Editing a nanobody against an Arcanobacterium DUF3263 protein

The target is a DUF3263 domain-containing protein from Arcanobacterium, or possibly one domain of it: MESVEKDNPNQLTSIEEKVLTIEESWWKLAPTKDRAITQELGISPMKYYIILSRMLEDKRVWKAKPVLVDRLRRLRDAKADERQLRR

The starting nanobody, numbered sequentially along its chain: QVQLQESGGGTVQPGGSLKLSCSAAPEISRRAVSMGWFRQAPGQEREFVAGIYWDDGSPYYADSVKGRFTISRDNAMNAVYLQMNSVKAEDTAVYYCAAEVLDDDSGFLGGIFYWGQGTQVTVSS

Predicted structure:
């Protein structure tokens, strides 16, 4: 009974778990990532990326999937660097 | 044309070694963030094996292959290699080269994956 109510700061929400699943395997789900997002979560890609952006700075998420988070952080930073160079 | 091309697959005995190669078209390597390998055994989902970050060459591995497989790259040849040592029956799969590449159409966090056609590795006694 007490396992239903918990104070576990490392526990991910259902939305957060689904986001990580999409980032790890979206090519199994749909022809594009945006299609996988709308198909699996029913939210806009813009809302999804806001959620993902916040997750990438959260230690709870890093502890759950450190290799995935490190890869996604490098992708984010590479895109930001490319945009800065284009200026 | 072919954006990623694998080679080097074949049959190997348990405990043996095999080296896979993947060459990337210039448009892939120019904007790649990482390249690496996934594998898929019959009846299983495709799973990550090893990757290498294209900017600094830092490798990263699935736990199941750490200590046995080594990923490396050759920037001049736009190539990625997977050295498979101490192979086990569980390593039997089609191995796919993959690249995660920046694109202009995804959001500020998005990229796109490119996949090769796969090369078969069979570990048999």
């Amino acid at each position: 009974m007490e396992s239903v109510e918990k104070d576990n700061p490392n526990q991910l929400t259902s939305i957060e778990e689904k986001v990580l699943t999409i980032e790890e395997s979206w090519w199994k789900l749909a022809p594009t990532k945006d299609r996988a997002i709308t198909q699996e979560l029913g939210i806009s890609p813009m809302k999804y990326y806001i959620i993902l952006s916040r997750m990438l700075e959260d230690k709870r998420v890093w502890k759950a999937k450190p290799v995935l988070v490190d890869r996604l952080r490098r992708l984010r930073d590479a895109k930001a660097d490319e945009r800065q160079l284009r200026r | 044309q072919v954006q990623l091309q694998e080679s080097g697959g074949g049959t190997v005995q348990p405990g043996g070694s095999l080296k896979l190669s993947c060459s990337a078209a210039p448009e892939i390597s120019r904007r790649a963030v990482s390249m690496g390998w996934f594998r898929q055994a019959p009846g299983q989902e495709r799973e990550f094996v090893a990757g290498i970050y294209w900017d600094d060459g830092s490798p990263y591995y699935a736990d199941s292959v750490k200590g046995r497989f080594t990923i490396s790259r050759d920037n001049a040849m736009n190539a990625v290699y997977l050295q498979m040592n101490s192979v086990k029956a569980e390593d039997t799969a089609v191995y796919y080269c993959a690249a995660e590449v920046l694109d202009d159409d995804s959001g500020f966090l998005g990229g796109i994956f490119y996949w090769g056609q796969g090369t078969q590795v069979t570990v048999s006694s």

All structures and binding outcomes here are computed predictions, untested by experiment.

What does G107P do in the nanobody's CDR3 loop? The candidate is expected to be a weaker binder than the starting design, which remains the baseline. Proline restricts a backbone that glycine leaves flexible, but neither design can be placed reliably on the target, so contacts offer no explanation.

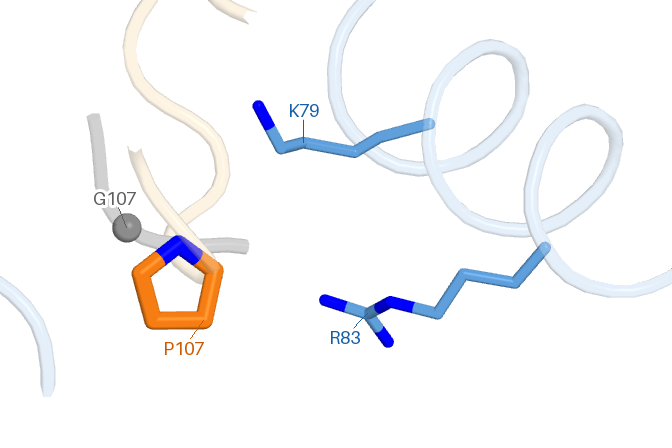
G107P near target K79 and R83, with the old binder laid onto the new pose, the old side chain gray, the new one orange and target residues blue. Each close-up shows one of several predicted models, with close polar atoms joined by dashes; the discussion ignores those that don't recur across predictions.

How about S34F, in CDR1? This too is expected to be a weaker binder. A large aromatic ring replaces a small polar side chain, and the binding position stays uncertain.

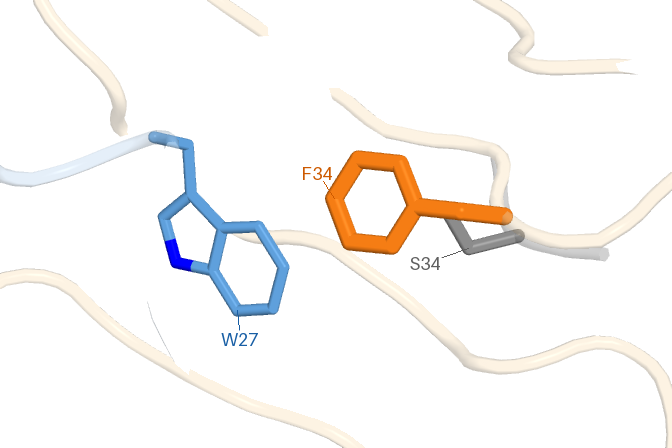
S34F near target W27, with the old binder overlaid on the new pose.

What happens with D56F+Y60D+L102Y? A weaker binder is expected. CDR2 exchanges an acid for a ring and a ring for an acid, while CDR3 gains a tyrosine. There is no dependable interface in which to judge them.

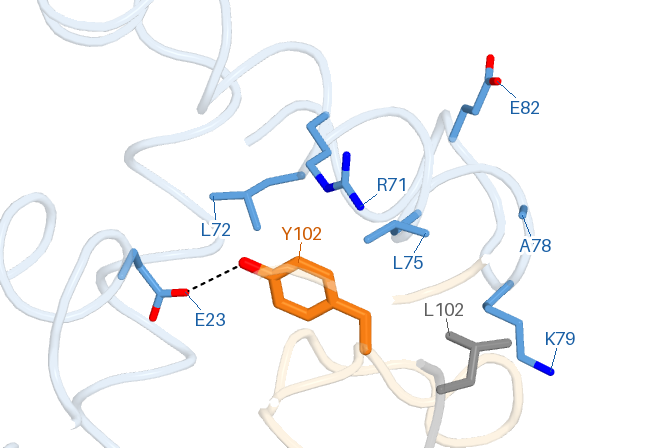
L102Y with target residues including L75, A78, K79 and E82.

How does L102S+G107Y+F108Y+L109E fare? It is expected to bind more weakly than the baseline. CDR3 gives up two hydrophobic leucines and gains hydroxyl groups and a charge, without settling on a site.

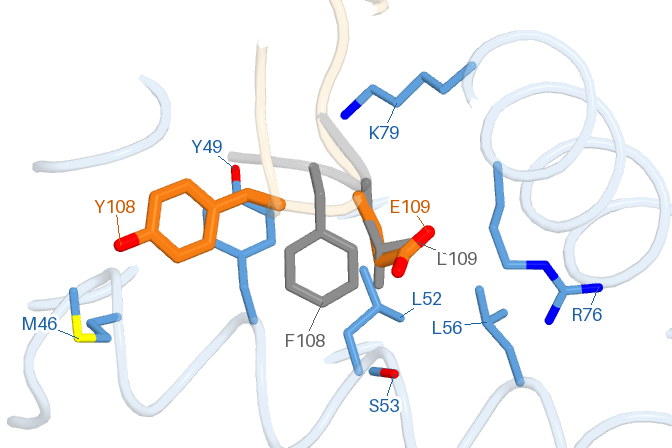
L109E and F108Y with target residues including M46, Y49, L56 and R76.

And G111P, further along CDR3? The prediction is a weaker binder. Proline narrows the shapes available to the loop, but no trustworthy contacts show whether that is the cause.

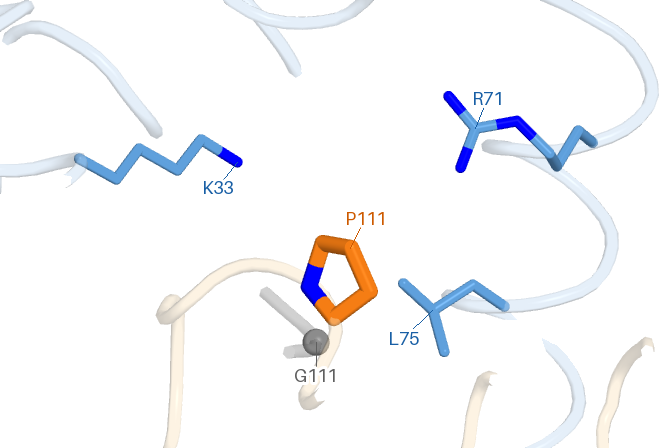
G111P with target K33, R71 and L75.

What comes of V33I+Y53D+F113L, an edit in each CDR? This candidate is expected to be a weaker binder, leaving the starting design as the baseline. Two aromatic rings go and a valine grows slightly, with the placement still too uncertain to interpret.

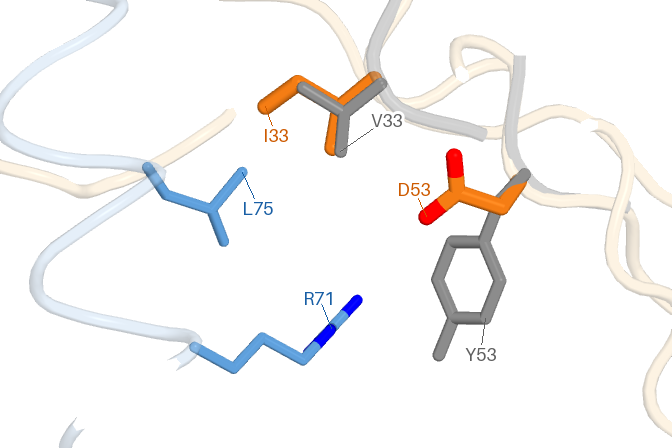
Y53D and V33I near target R71 and L75, with the old binder overlaid on the new pose.

What about S34F+G107P+G110M? It is expected to be a stronger binder and becomes the baseline. A well-defined complex now appears. The binder's F34 rests against target W27, its M110 lies against target M46 and Y49, and its P107 just grazes target K79.

Phenylalanine and methionine plausibly suit these patches because they cover aromatic and nonpolar surface that serine and glycine cannot. Since S34F and G107P each lose alone, G110M makes the difference in this background, though it may depend on the other two.

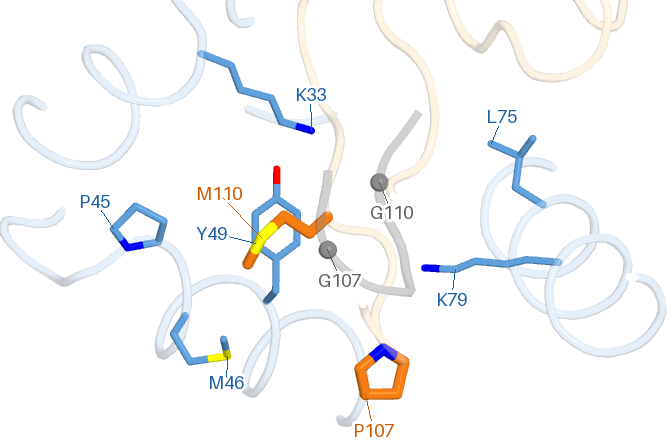
G110M and G107P with target residues including M46, Y49 and K79.

Where does D104E+S106W+G111F lead? To a candidate expected to be a much weaker binder. In the baseline, CDR3 residues D104 and S106 form backbone hydrogen bonds with target R83 and K79 respectively, and G111 brushes target Y49. With all three enlarged, the nanobody has no reliable placement. The loop may lack room for the added bulk, but no single edit can be blamed.

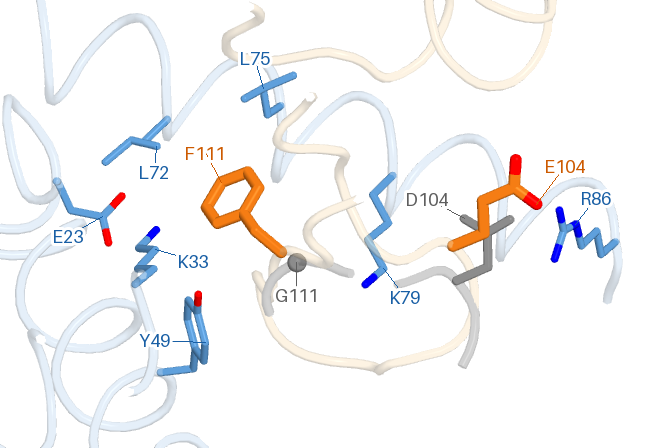
G111F and D104E with target residues including Y49, L75, K79 and R86.

What is the effect of D55G+D104W+L109I? Much weaker binding is expected. Beforehand, the binder's D55 forms salt bridges with target R71 and R74, D104 has its backbone bond to target R83, and L109 nestles against target L72, L75 and R76. Afterward the complex is uncertain. Lost charge pairing, a bulky tryptophan and altered branching at 109 are all possible causes.

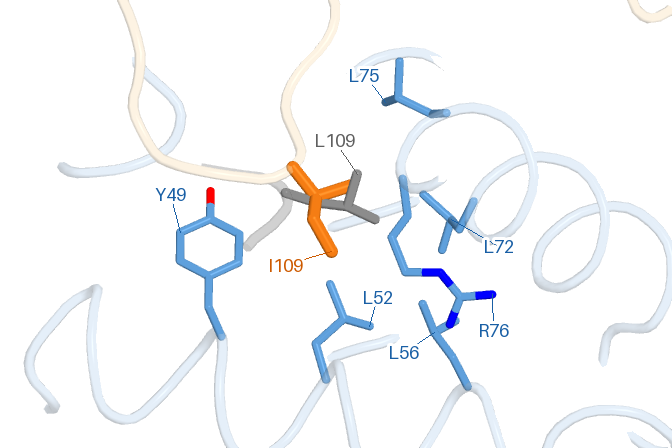
L109I with target residues including Y49, L72, L75 and R76.

How does D55S+F108L+M110A+F113D compare? It is expected to be a weaker binder, so the baseline stands. Besides removing the acid at 55, it alters three hydrophobic CDR3 contacts: F108 with target M46, Y49, I50 and S53, M110 with target M46 and Y49, and F113 with target W26. The candidate cannot be positioned with confidence, perhaps because too much nonpolar surface goes at once.

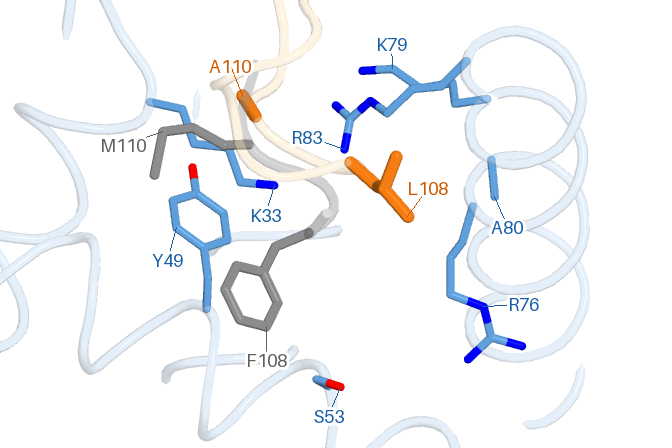
F108L and M110A with target residues including Y49, S53 and K79.

What does D104L do by itself? The result is expected to be a stronger binder, and the edit is kept. Leucine preserves the backbone hydrogen bond to target R83 and adds packing against target K79, E82, R83 and R86. Elsewhere, the binder's D105 gains a salt bridge to target R86, while its P107 and L109 reach target M46 and Y49 respectively.

An acid might seem the natural partner for this mostly basic helix. But lysine, arginine and glutamate carry their charges on carbon stems, and leucine probably benefits from lying across them.

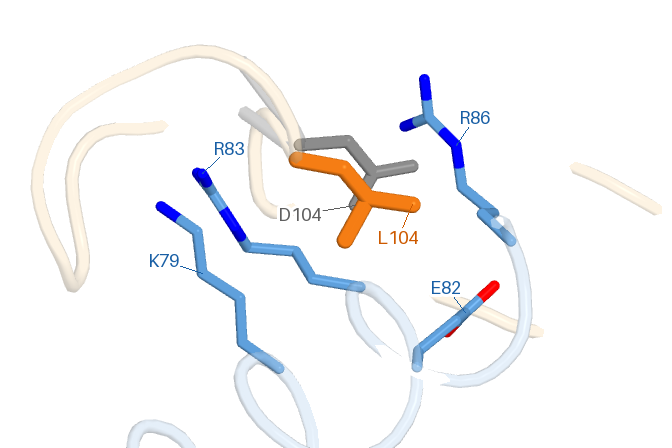
D104L with target K79, E82, R83 and R86.

What follows from L102M+D105N+G111S, all in CDR3? A stronger binder is expected, and all three enter the baseline. Residue 102 shifts from target L75 and K79 to A78 and K79. N105 gives up the salt bridge with target R86 and only skims R83, while residue 111 still brushes target Y49. The binder's S106 gains a backbone hydrogen bond to target R83, but its R31 and E45 lose contact with target E82 and P31. The loop may sit better along the helix, though these mixed changes do not clearly explain the gain.

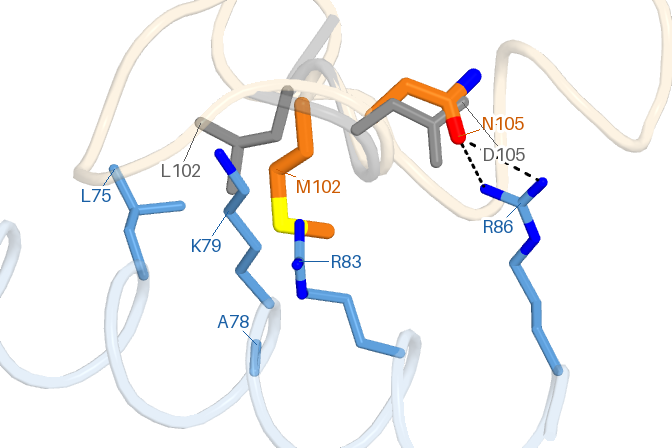
L102M and D105N with target L75, A78, K79, R83 and R86.

How does D55S+E100L+F108V+F113Q turn out? It is expected to be a stronger binder and is carried forward. S55 loses the salt bridge to target R74, and L100 trades one with target K33 for packing on W26 and K33. The smaller V108 lets go of target M46, I50 and S53 but keeps Y49 and the backbone bond to K79. Q113 leaves target W26 to touch T32 and hydrogen-bond to the backbone of P31.

The binder's F34 also reaches target W26, and framework residues F38 and R46 meet target P31, although contacts with target E23, A78 and M46 are lost elsewhere. A better fit around target W26 and the P31 loop may outweigh the losses. Evidently D55, F108 and F113 are replaceable, which casts suspicion on M110A, or the particular replacements at 108 and 113, in the earlier D55S candidate.

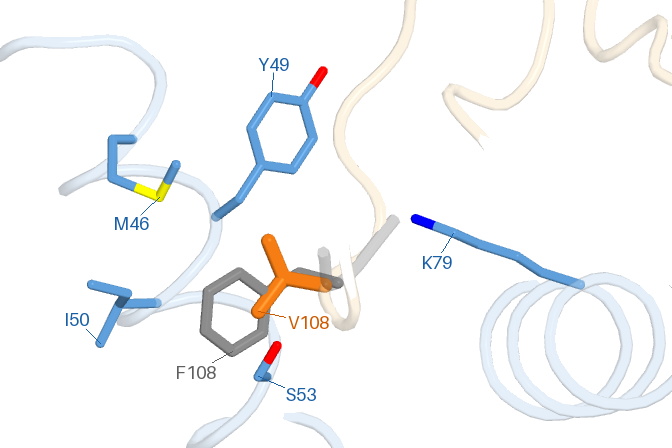
F108V with target M46, Y49, I50, S53 and K79.

What about V33I+S58T+S111G, which returns 111 to glycine? This candidate is expected to be a stronger binder and takes over as the baseline. The edited positions keep their contacts: 33 lies against target L75, while 58 and 111 lightly touch target R71 and Y49 respectively. In the framework, F48 gains packing and Y61 a backbone hydrogen bond with target K28, as F38 and W115 lose target W26 and T32. A small repositioning may be responsible, since the local contacts do not explain the result.

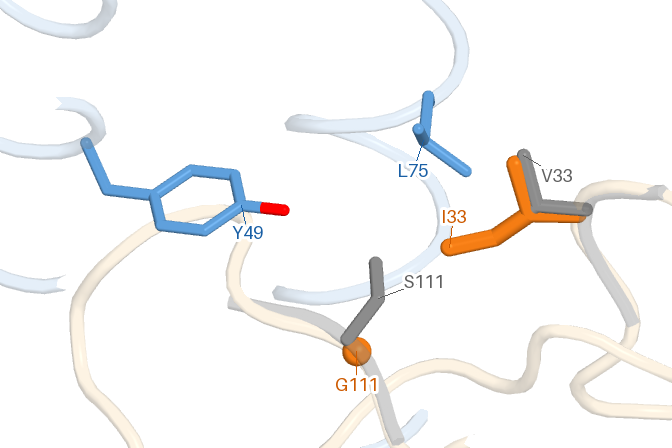
V33I and S111G with target Y49 and L75.

What does I33M+L104P+L109I bring? It is expected to be a much weaker binder and is dropped. M33 still meets target L75, but P104 barely reaches target R83, losing leucine's backbone bond and its packing on E82, R83 and R86. I109 retains target R76 but loses Y49 and L75. The binder's Y61 also loses its bond to target K28, though F38 regains target W26. Proline is rigid and lacks a backbone NH, so it may distort the loop. L109I is also suspect, having now appeared in two large setbacks, though never alone.

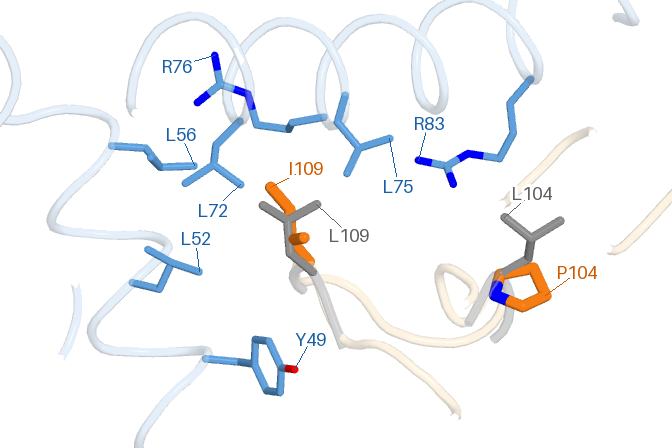
L109I and L104P with target residues including Y49, L75, R76 and R83.

And I33N+Y60R+D103E? Here too a much weaker binder is expected. In the baseline, I33 covers target L75, Y60 lies against target W27 and hydrogen-bonds to R71, and D103 makes a backbone bond with target K79. The edited nanobody has no dependable placement. Asparagine is a poor partner for leucine, and arginine at 60 could repel target R71, but the effects cannot be separated.

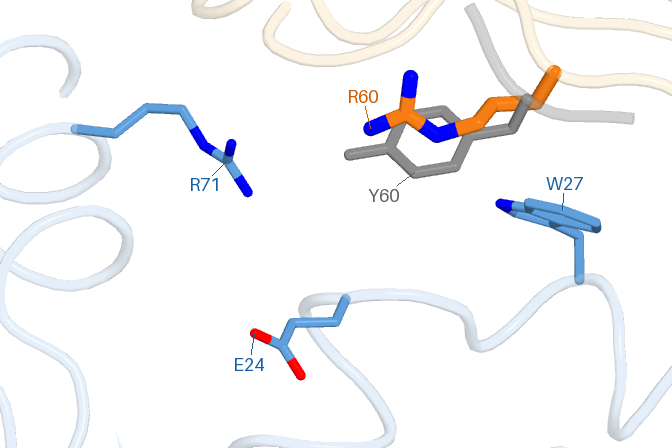
Y60R with target E24, W27 and R71.

The best design is therefore the start plus V33I+S34F+D55S+S58T+E100L+L102M+D104L+D105N+G107P+F108V+G110M+F113Q. It has a confidently modelled interface and is expected to be a much stronger binder than the original: QVQLQESGGGTVQPGGSLKLSCSAAPEISRRAIFMGWFRQAPGQEREFVAGIYWSDGTPYYADSVKGRFTISRDNAMNAVYLQMNSVKAEDTAVYYCAALVMDLNSPVLMGIQYWGQGTQVTVSS

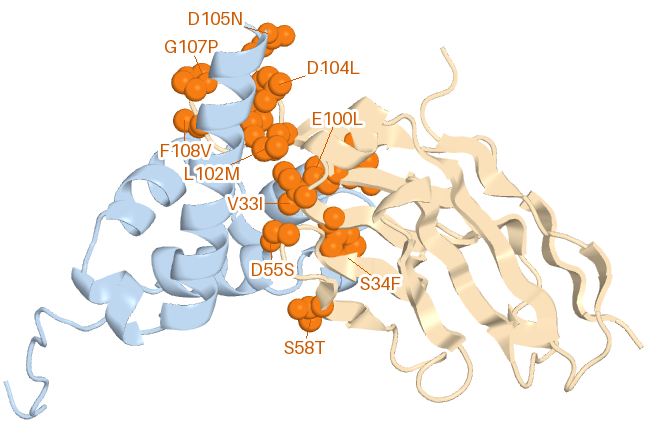
The whole final complex, with the target pale blue, the binder pale orange and side chains that differ from the start as orange spheres.

Against this target, the predictions favor a CDR3 that lays medium-sized hydrophobic side chains on the helices: M110 on target P45, M46 and Y49, V108 on Y49, L109 on Y49, L75 and R76, and M102 on L75 and K79. The binder's L104, the best-isolated gain, covers target E82, R83 and R86. Backbone hydrogen bonds from binder positions 103, 104, 106 and 108 fasten the loop to target K79 and R83.

The target's W26 and W27 favor nonpolar or aromatic cover, supplied by the binder's F34, Y53, Y60 and L100 and its framework F38 and F48, while binder I33 covers target L75. Polar partners complete the interface: binder Q113 bonds to the target's P31 backbone, and binder R30, E45 and D56 pair with target E82, R35 and R71 respectively.

The predictions disfavor candidates that put proline, tryptophan or glutamate at binder position 104, replace L109, trim M110, crowd 106 and 111 with rings, or make 33 polar and 60 positive, although each warning comes from combined edits. Salt bridges need not all be preserved, as several disappear in candidates expected to bind more strongly.